Editing a nanobody against a GntR-family transcriptional regulator

The nanobody studied here covers a patch of its target made mostly of helices, with a few loops between them. The target is a transcriptional regulator of the GntR family from Actinomycetes. The patch is rich in acidic side chains, with some arginines and scattered greasy and aromatic residues among them. A binder therefore meets both charge and hydrophobic surface. No nanobody described here was made or tested: the structures and the effects on binding are all computed.

Target sequence: MPRPAIEPPTPTGSTGLRLAPLDTSVDSHLQIKEVVYRRLVRAIVELELEPGRQLRERQLAEQMGVSKTPIREAIVRLEKEGLVTVAPYRGAIVRGYSHSDIREIYELRELLEGFCARRAAMQINDSDETDLRANVRRSRALLDQGATDDIPGLFDEFDRILYRQAAGHRIGGLLVELDLHLERLGNLTVGVPGRLDASVRQHEEIVTAITKRDPGAAEAACREHIRSVFADLINALPEQLTRISPA
Starting nanobody: QVQLVESGGGVVQAGGSLRLSCAASGSTSGIFIMAWYRQAPGNVRRLVAAIYKGGTITNYEDSVRGRFTISRDNAENTVSLQMNSLKPEDTAIYYCNVKIKGVRGFYSTDSWGQGTQVTVSS

Modelled complex:
């Protein structure tokens, strides 16, 4: 990252073009609503606001030290992203996940991540390919040693490398929204013995197809991996969660 | 990392009760789920009960529902499993588990205890 060497002298045209100091009243409102939204997203994803929790605008405004307007605007955005449902006379409720919700999320995951794996096989750069190979080798080594604590972080790294293969593509926004749900589902699921072993093997299969530059095989391997994860996930969710989600 | 210390296992007659306890220490602020798993001889490790950070959502294996109660004390970072009306089929090694931070989808950073033996004699 370049450091600025020197500040340029007074810009040409400064009389007709001026970069005024930010209007803190207007800019503070815009920044406040983004801060409120991000805080609520983190609270929902990290289970501070559990599924079924009613979001009371006045209470949230008090807790965050803001007016109700940025709260209401954040709730609209949360509803569009499927984290909250707004019902007549009940207000905003933090959504859980029905079986159907999870299946739909994983159908999207399968399609979008399969596309990323396909693009990887066609055009992954040398640095990212090296990183993927190193990632699966390290995951395998840790699994074989029984030193499994760091493996989930390696899976996250794997997915970030795959998501980079869609850089600049219009699906990027869909991947960001999907990622919120995937992180939240990860926080809501209990561990399933054998899932780490299965995922290491399946990641190796994906990387093999990418390394061979076989886009069809890479996509197919990734989609099969996601279907396998879904099958285990559905058995790892509490029954209480699925009963809360239809609000 | 998180270290887990289990206690409360032992031998008990069928129909009796035991209380398992697990204390978490270390980097505990990120714990989302505390849980008990068990592994009977020749079987895979299976979830017995889980309790979420907020304390209101719980999950129980069907065979223990109504007999076992999971609870957590967030101030002490402990999880307990009250096991009542014990049966010989509850005999297993019981493991404390904490899910420290979710990683996308199904993956998480977990910590496991060493296990404590519960033996229910007929």
């Amino acid at each position: 990252m370049p450091r600025p060497a020197i500040e340029p002298p007074t810009p040409t045209g400064s009389t007709g073009l001026r970069l005024a100091p930010l209007d803190t009243s207007v800019d503070s409102h815009l920044q406040i609503k983004e801060v409120v939204y991000r805080r609520l997203v983190r609270a929902i994803v990290e289970l501070e606001l559990e599924p079924g929790r009613q979001l009371r605008e006045r209470q949230l405004a008090e807790q965050m030290g803001v007016s109700k307007t940025p709260i209401r605007e954040a709730i609209v955005r949360l509803e569009k992203e499927g984290l909250v449902t707004v019902a007549p006379y009940r207000g905003a409720i933090v959504r859980g996940y029905s079986h159907s919700d999870i299946r739909e999320i994983y159908e999207l995951r399968e399609l979008l991540e399969g596309f990323c794996a396909r693009r990887a096989a066609m055009q992954i750069n040398d640095s990212d390919e090296t990183d993927l190979r190193a990632n699966v080798r390290r995951s395998r080594a840790l699994l074989d040693q029984g030193a499994t604590d760091d493996i989930p972080g390696l899976f996250d790294e794997f997915d970030r490398i795959l998501y980079r293969q869609a850089a600049g593509h219009r699906i990027g926004g869909l991947l960001v929204e999907l990622d919120l749900h995937l992180e939240r589902l990860g926080n809501l699921t209990v561990g399933v013995p054998g899932r780490l072993d299965a995922s290491v093997r399946q990641h190796e299969e994906i990387v093999t197809a990418i390394t061979k530059r076989d886009p069809g095989a890479a996509e197919a391997a990734c989609r099969e991996h996601i279907r396998s994860v879904f099958a285990d996930l559905i058995n790892a969710l509490p029954e209480q969660l699925t009963r809360i989600s239809p609000a | 990392q998180v270290q887990l210390v289990e206690s409360g296992g032992g031998v008990v007659q069928a129909g009796g009760s035991l209380r398992l306890s697990c204390a978490a220490s270390g980097s505990t602020s990120g714990i989302f789920i505390m849980a008990w798993y068990r592994q009977a001889p020749g079987n895979v490790r299976r979830l017995v009960a889980a309790i979420y950070k907020g304390g209101t959502i719980t999950n129980y294996e069907d065979s223990v529902r109504g007999r076992f109660t999971i609870s957590r004390d967030n101030a002490e970072n402990t999880v307990s499993l009250q096991m009542n009306s014990l049966k010989p089929e509850d005999t297993a090694i019981y493991y404390c588990n904490v899910k420290i931070k979710g990683v996308r989808g199904f993956y998480s950073t977990d910590s496991w205890g060493q296990g404590t033996q519960v033996t229910v004699s007929s």

Residues are numbered sequentially along each chain as shown, not by an antibody scheme. In the starting model, CDR1 of the binder placed Phe32 against the target's Glu46, Leu47 and Asn187. CDR2 lay along the target's Glu50, Pro238 and Gln240. CDR3 carried Arg104 into an acidic pocket and Phe106 onto a greasier area. Each mutant below was compared with the incumbent, the design then in hand, which it replaced only if it was predicted to bind better.

The first mutant carried four edits, Phe32 to Tyr in CDR1, Ile57 to Thr in CDR2, and Arg104 to Lys and Gly105 to Thr in CDR3, and together they were predicted to weaken binding. In the incumbent, Ile57 lay against target residues including Pro51 and Pro238, while Arg104 formed salt bridges with Glu113, Asp159 and Asp179. The mutant's placement was too uncertain to read new contacts. Swapping greasy Ile57 for polar Thr may have cost some packing, but no single edit can be blamed. The incumbent stayed.

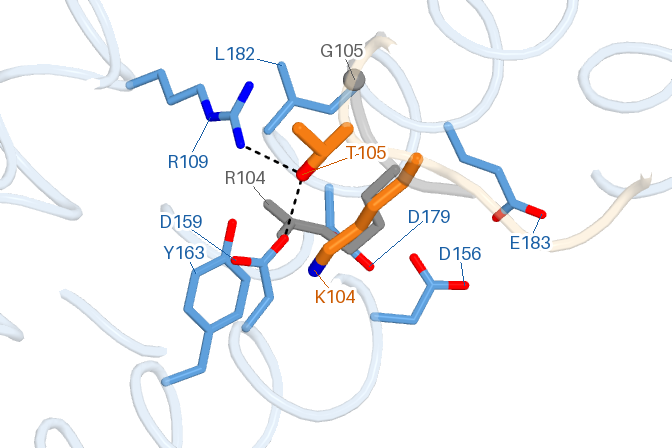
Arg104 to Lys and Gly105 to Thr near target residues Arg109, Asp159, Asp179 and Glu183, with the old side chain in gray, the new one in orange and the target in blue. These views use one predicted model apiece and draw its polar contacts as dashes; a bond that most other predictions lack is treated as absent in the text.

In the next mutant, Tyr52 to Thr in CDR2 left computed binding about where it was. Tyr52 had hydrogen-bonded through its side chain to the backbone of the target's Leu188 and rested on Leu188 and Pro238. Thr52 instead hydrogen-bonded to Glu50, and the binder's Ile33 settled against Thr189. The new polar contact may have offset the lost ones. Without a gain, the edit was not kept.

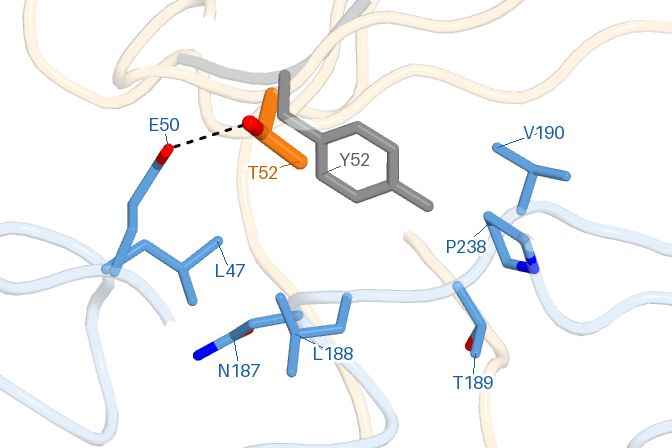
Tyr52 to Thr, drawn with target residues Glu50, Leu188 and Pro238.

Arg104 to Leu in CDR3, tried alone, made the design far less likely to bind, by the model. Arg104 had bridged to the target's Glu113, Asp159 and Asp179 and hydrogen-bonded to Tyr163, despite the like charge of Arg109 nearby. Leucine has no charge to offer those acids, which probably explains much of the drop, though the mutant's own pose was unreliable. The incumbent kept its arginine.

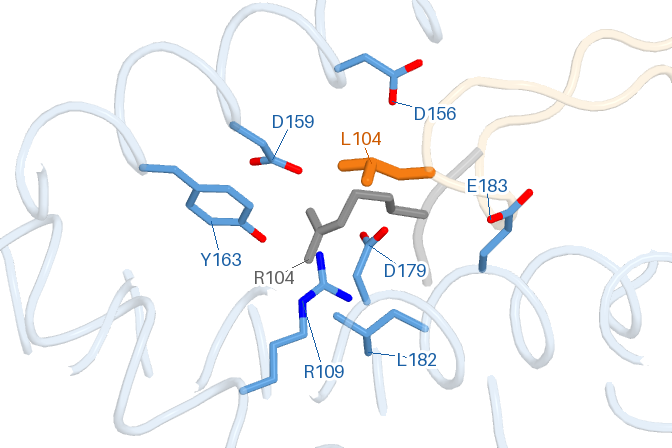
Arg104 to Leu beside target residues Asp159, Tyr163 and Asp179.

Four edits came together in the next mutant: Tyr52 to Asn, Thr56 to Leu and Ile57 to Ser in CDR2, and Thr109 to Tyr in CDR3. Computed binding was essentially unchanged. The whole binder shifted. Asn52 and Ser57 now lay against the target's Glu48, Leu56 found no steady partner, and Tyr109 reached Pro152. Ser108 gained a side-chain hydrogen bond to the backbone of Thr189, but Gly54 lost its link to Glu50 and Thr58 its links to Gln240. Gains and losses may have roughly cancelled, and the incumbent remained.

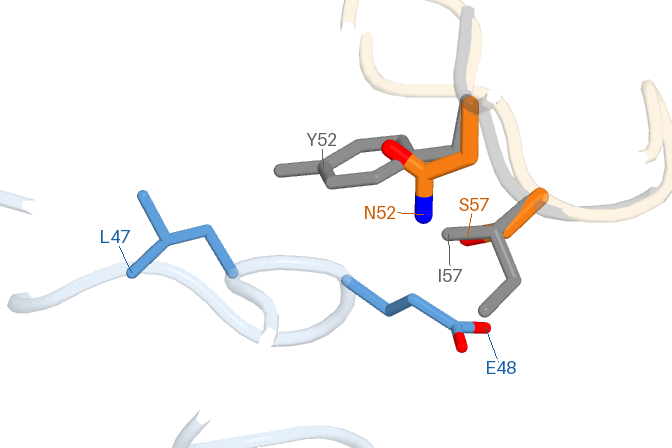
Tyr52 to Asn and Ile57 to Ser near target residues Leu47 and Glu48, with the old binder laid onto the new pose.

Ala50 to Pro in CDR2, with Phe106 to Pro and Tyr107 to Lys in CDR3, was predicted to weaken binding. Ala50 had made only light contact with the target's Val190, but Phe106 had packed among Thr189, Val192, Arg195, Val229 and Leu233, and Tyr107 had covered Phe155. No dependable pose emerged for the mutant. Losing two aromatic side chains from a partly greasy area may have hurt, although the edits cannot be separated. None was kept.

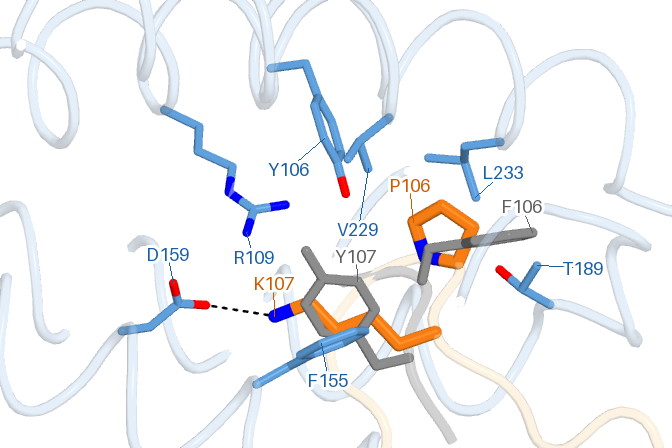
Phe106 to Pro and Tyr107 to Lys near target residues Phe155, Thr189, Val229 and Leu233.

With Phe32 to Ile in CDR1, computed binding went up. The isoleucine kept its contact with the target's Asn187 but gave up those with Glu46 and Leu47. Elsewhere, Tyr52 of the binder now reached Leu47, and Ser108 lay against Gly191. The smaller side chain may have made room for Tyr52 to take over at Leu47. Ile32 was carried forward in the new incumbent.

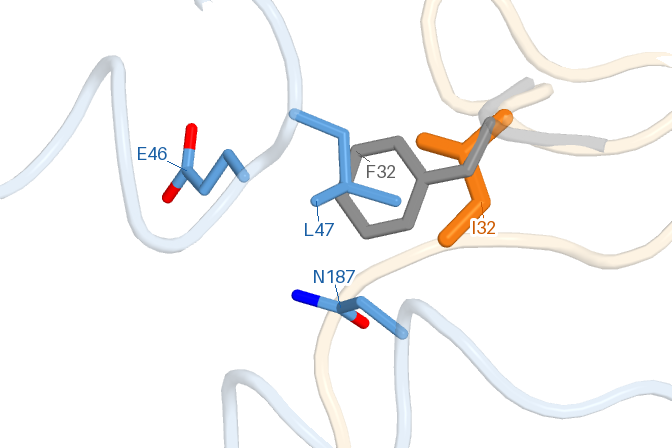
Phe32 to Ile beside target residues Glu46, Leu47 and Asn187.

The next mutant returned Ile32 to Phe and added Tyr52 to Leu, Lys99 to Val and Gly105 to Tyr, the last two in CDR3. It was predicted to weaken binding by a wide margin. In the incumbent, the side chains of Tyr52 and Lys99 hydrogen-bonded to the target's backbone, Tyr52 at Leu188 and Lys99 at Gly186 and Thr189. Leucine and valine cannot replace those bonds, a likely part of the loss, but the pose was unclear and the four edits were not isolated. The incumbent was unchanged.

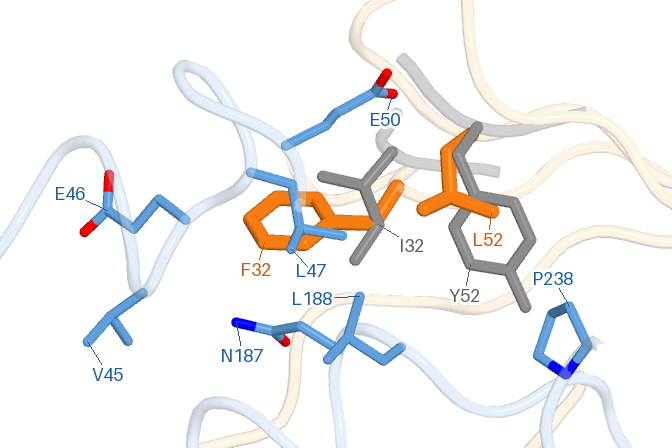
Ile32 to Phe and Tyr52 to Leu near target residues Leu47, Asn187, Leu188 and Pro238.

Lys53 to Arg in CDR2, with Gly102 to Val and Asp110 to Glu in CDR3, made a mutant more likely to bind, by the model. Lys53 had offered only a backbone hydrogen bond to the target's Glu50. Arg53 formed a salt bridge with Glu46, hydrogen-bonded to its backbone and lay along Leu47 and Glu48. Val102 and Glu110 made only glancing contacts, and Val103 lost its hold on Pro152. The new charge pairing at Glu46 may have helped, but the three edits share the credit. All became part of the incumbent.

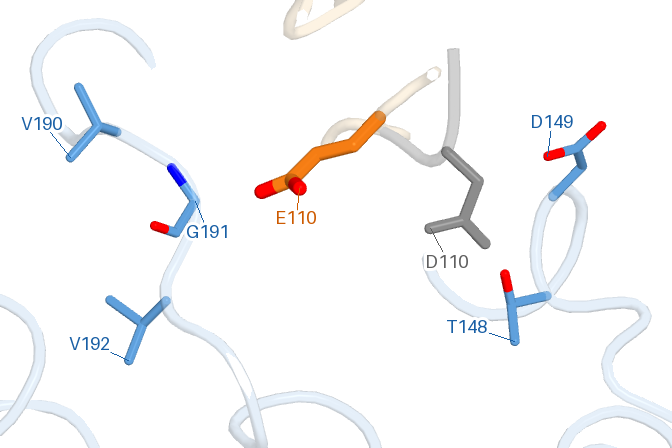
Asp110 to Glu near target residues Asp149, Gly191 and Val192.

Tyr107 to His in CDR3, a single edit, was predicted to strengthen binding. Tyr107 had hydrogen-bonded to the target's Arg109 and Asp159 and lain against Pro152, Phe155 and Asp159. His107 kept only Pro152 and Phe155, so its own contacts do not explain the gain. Part of it may lie elsewhere, where Ile32 reached Glu46 and Val102 reached Glu183 and Gly186. His107 was carried forward.

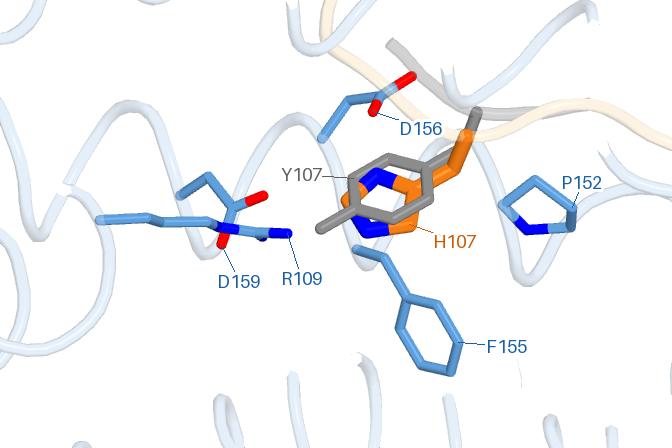
Tyr107 to His beside target residues Arg109, Pro152, Phe155 and Asp159.

For the mutant with Arg53 to Tyr, Thr58 to Asn and Lys99 to Thr, computed binding went down sharply. Arg53 had paired with the target's Glu46, Lys99 had hydrogen-bonded to Thr189 and to the backbone of Gly186, and Thr58 had only grazed Gln240. Two positive charges vanished from a binder facing an acidic surface, which could account for much of the fall. With three edits and no trustworthy pose, that stays a guess. The incumbent stood.

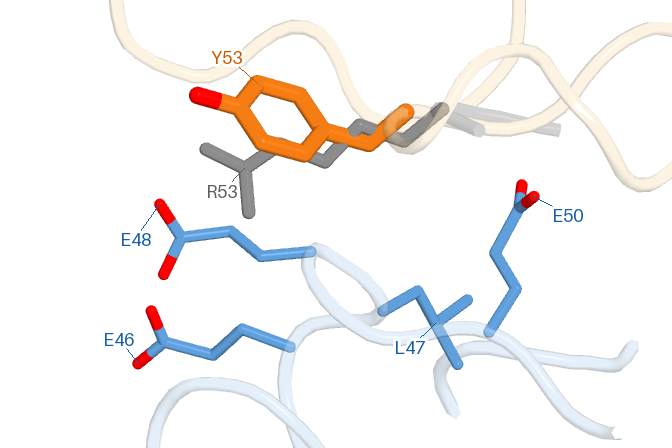
Arg53 to Tyr near target residues Glu46, Leu47 and Glu48.

Changing Ile33 to Ser in CDR1 was predicted to weaken binding. Ile33 had nestled against the target's Val190, whereas Ser33 held no steady contact. Arg53 also lost its hydrogen bond to the backbone of Glu46, and Lys101 its salt bridge with Glu46. A small polar side chain is a poor match for valine, the likeliest reason for the drop. Ile33 stayed.

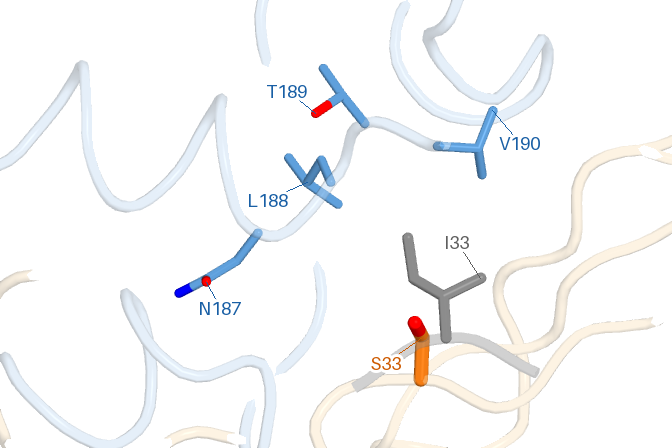
Ile33 to Ser near target residues Leu188, Thr189 and Val190.

Thr58 to Arg in CDR2 made the mutant less likely to bind, by the model. Thr58 had only brushed the target's Gln240, and Arg58 gained a backbone hydrogen bond there, while Val102 lost its contact with Glu183. These changes explain little, though the long, charged side chain found no acidic partner. The incumbent kept Thr58.

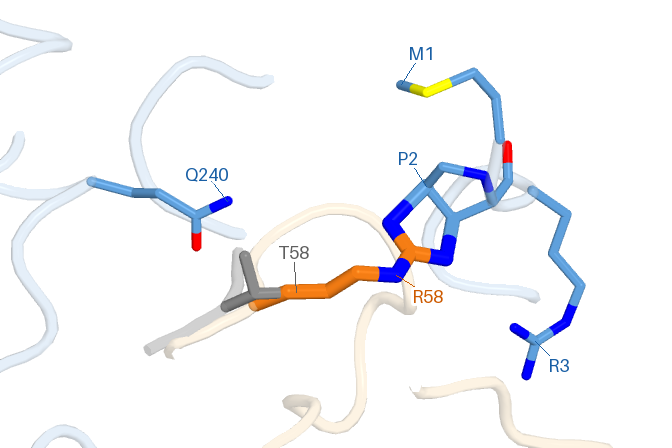
Thr58 to Arg, drawn with target residues Met1, Pro2, Arg3 and Gln240.

Computed binding also went down with His107 to Arg in CDR3. The arginine formed a salt bridge with the target's Asp159 and stayed on Phe155, but it sat close to the like-charged Arg109. Val102 lost its backbone hydrogen bond to Asn187 as well. Repulsion from Arg109 may have outweighed the new bridge. His107 remained.

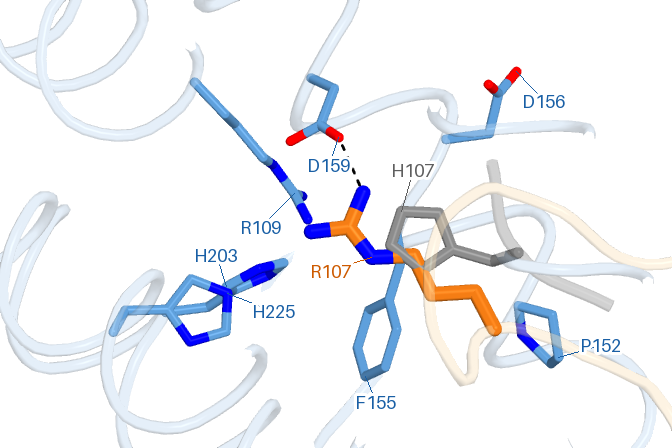
His107 to Arg beside target residues Arg109, Phe155 and Asp159.

Three neighbors in CDR3 changed next, Arg104 to Tyr, Gly105 to Tyr and Phe106 to Trp, and the mutant was predicted to weaken binding. Tyr104 lay against the target's Asp156 and Trp106 against Asp179, where the old residues had made only light contacts in the incumbent's model. Meanwhile, Arg53 lost its salt bridge with Glu46. Removing the positive charge of Arg104 from an acidic area may have contributed, but the edits were not separated. None was adopted.

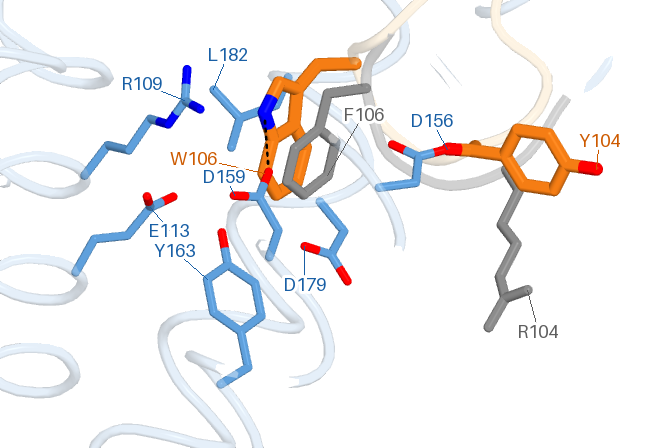
Arg104 to Tyr and Phe106 to Trp near target residues Asp156, Asp159 and Asp179.

Tyr52 to Gly in CDR2 was predicted to weaken binding. Tyr52 had touched the target's Leu47, Leu188 and Pro238 and hydrogen-bonded to the backbone of Leu188, while Gly52 merely skimmed Glu50. Lys99 and Val102 lost hydrogen bonds too. Glycine has no side chain to fill the space, a plausible cause. The incumbent kept its tyrosine.

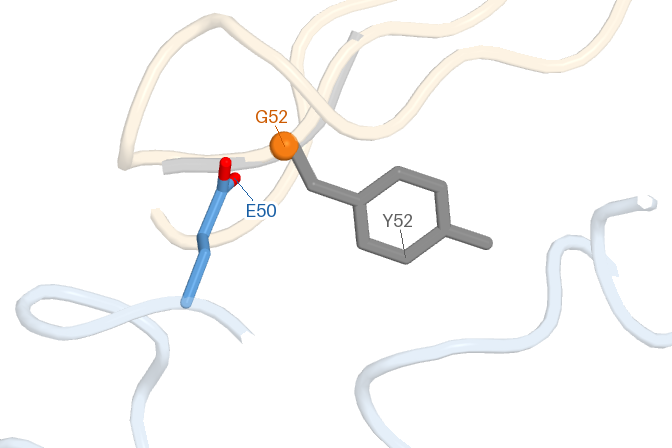
Tyr52 to Gly near target residue Glu50, with the old binder laid onto the new pose.

Phe106 to Leu, Ser108 to Thr and Glu110 to Asp, all in CDR3, together sent computed binding down. Leu106 actually gained neighbors on the target, including Thr189, Arg195, Val229 and Leu233, so its contacts do not explain the result. Position 108 barely changed, Asp110 lost a light touch on Asp149 and Gly191, and the framework's Arg65 lost its salt bridge with Glu239. That lost charge pair may have mattered. The incumbent held.

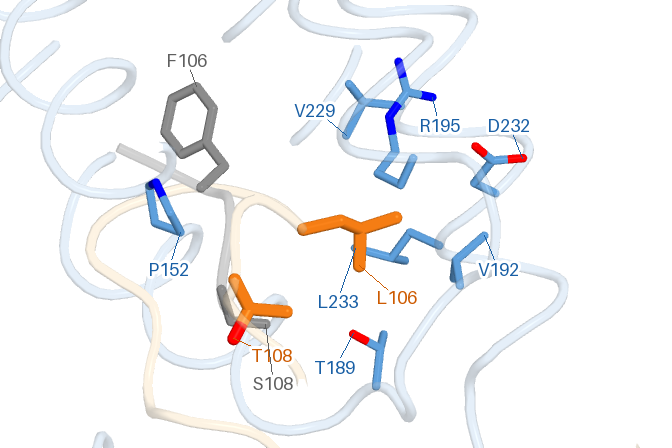
Phe106 to Leu and Ser108 to Thr near target residues Pro152, Thr189, Val229 and Leu233, with the old binder laid onto the new pose.

Another mutant combined Ser29 to Glu and Ile33 to Val in CDR1 with Ile100 to Leu and Thr109 to Gly in CDR3, and it was more likely to bind, by the model. Positions 29 and 100 had no steady target contact before or after. Val33 kept light contact with the target's Asn187, Thr189 and Val190, while Gly109 gave up Asp149 and Pro152. Tyr52 gained Thr189, and Lys99 traded its backbone hydrogen bonds for packing on Val190. Valine preserved the greasy character of position 33, which may have helped, but no edit can be credited alone. All four were carried forward.

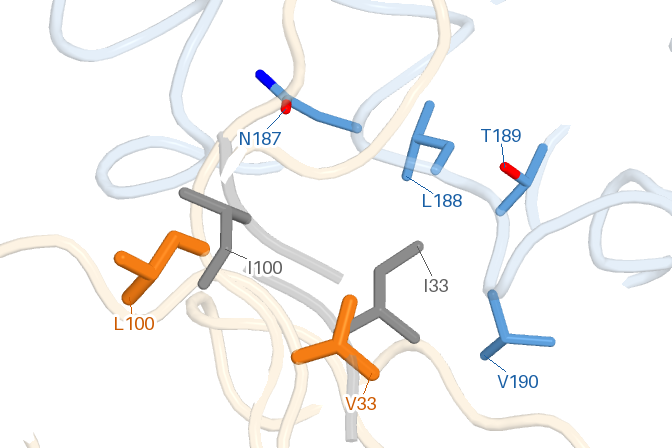
Ile33 to Val and Ile100 to Leu near target residues Leu188, Thr189 and Val190.

That mutant was the overall best, and its binding was predicted to be far stronger than that of the starting nanobody.

Final nanobody: QVQLVESGGGVVQAGGSLRLSCAASGSTEGIIVMAWYRQAPGNVRRLVAAIYRGGTITNYEDSVRGRFTISRDNAENTVSLQMNSLKPEDTAIYYCNVKLKVVRGFHSGESWGQGTQVTVSS

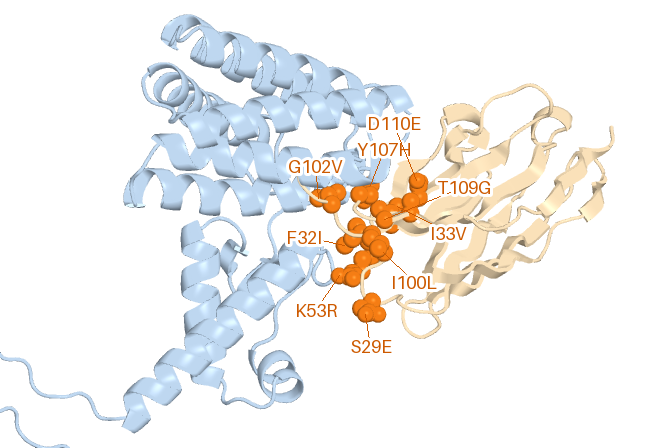
The whole final complex, with the target in pale blue, the binder in pale orange and the side chains that differ from the start as orange spheres.

Taken together, the predictions favor a binder that answers this target's acids with well-placed positive charge. Arg104 is the clearest case: leucine alone was costly, and lysine and tyrosine appeared only in losing groups. In the final model it bridges to Asp159 and Asp179. Arg53, paired with Glu46 and Glu48, looks useful too, though it was never tested alone. More charge is not always better, since arginine at position 58 or at position 107, close to the target's Arg109, was predicted to hurt.

Around these charges, the predictions favor fitted, mostly greasy side chains. Position 32 suits isoleucine better than phenylalanine, and position 33 wants a greasy residue near Val190, not serine. Position 52 is best kept as tyrosine: glycine was predicted to be worse, although threonine made no difference in the starting design. Histidine is the favored choice at 107. Phe106 is worth keeping, with less certainty, because its replacements lost only in company with other edits. The things to avoid are losing the charge at 104, emptying position 52, and placing new positive charge beside Arg109.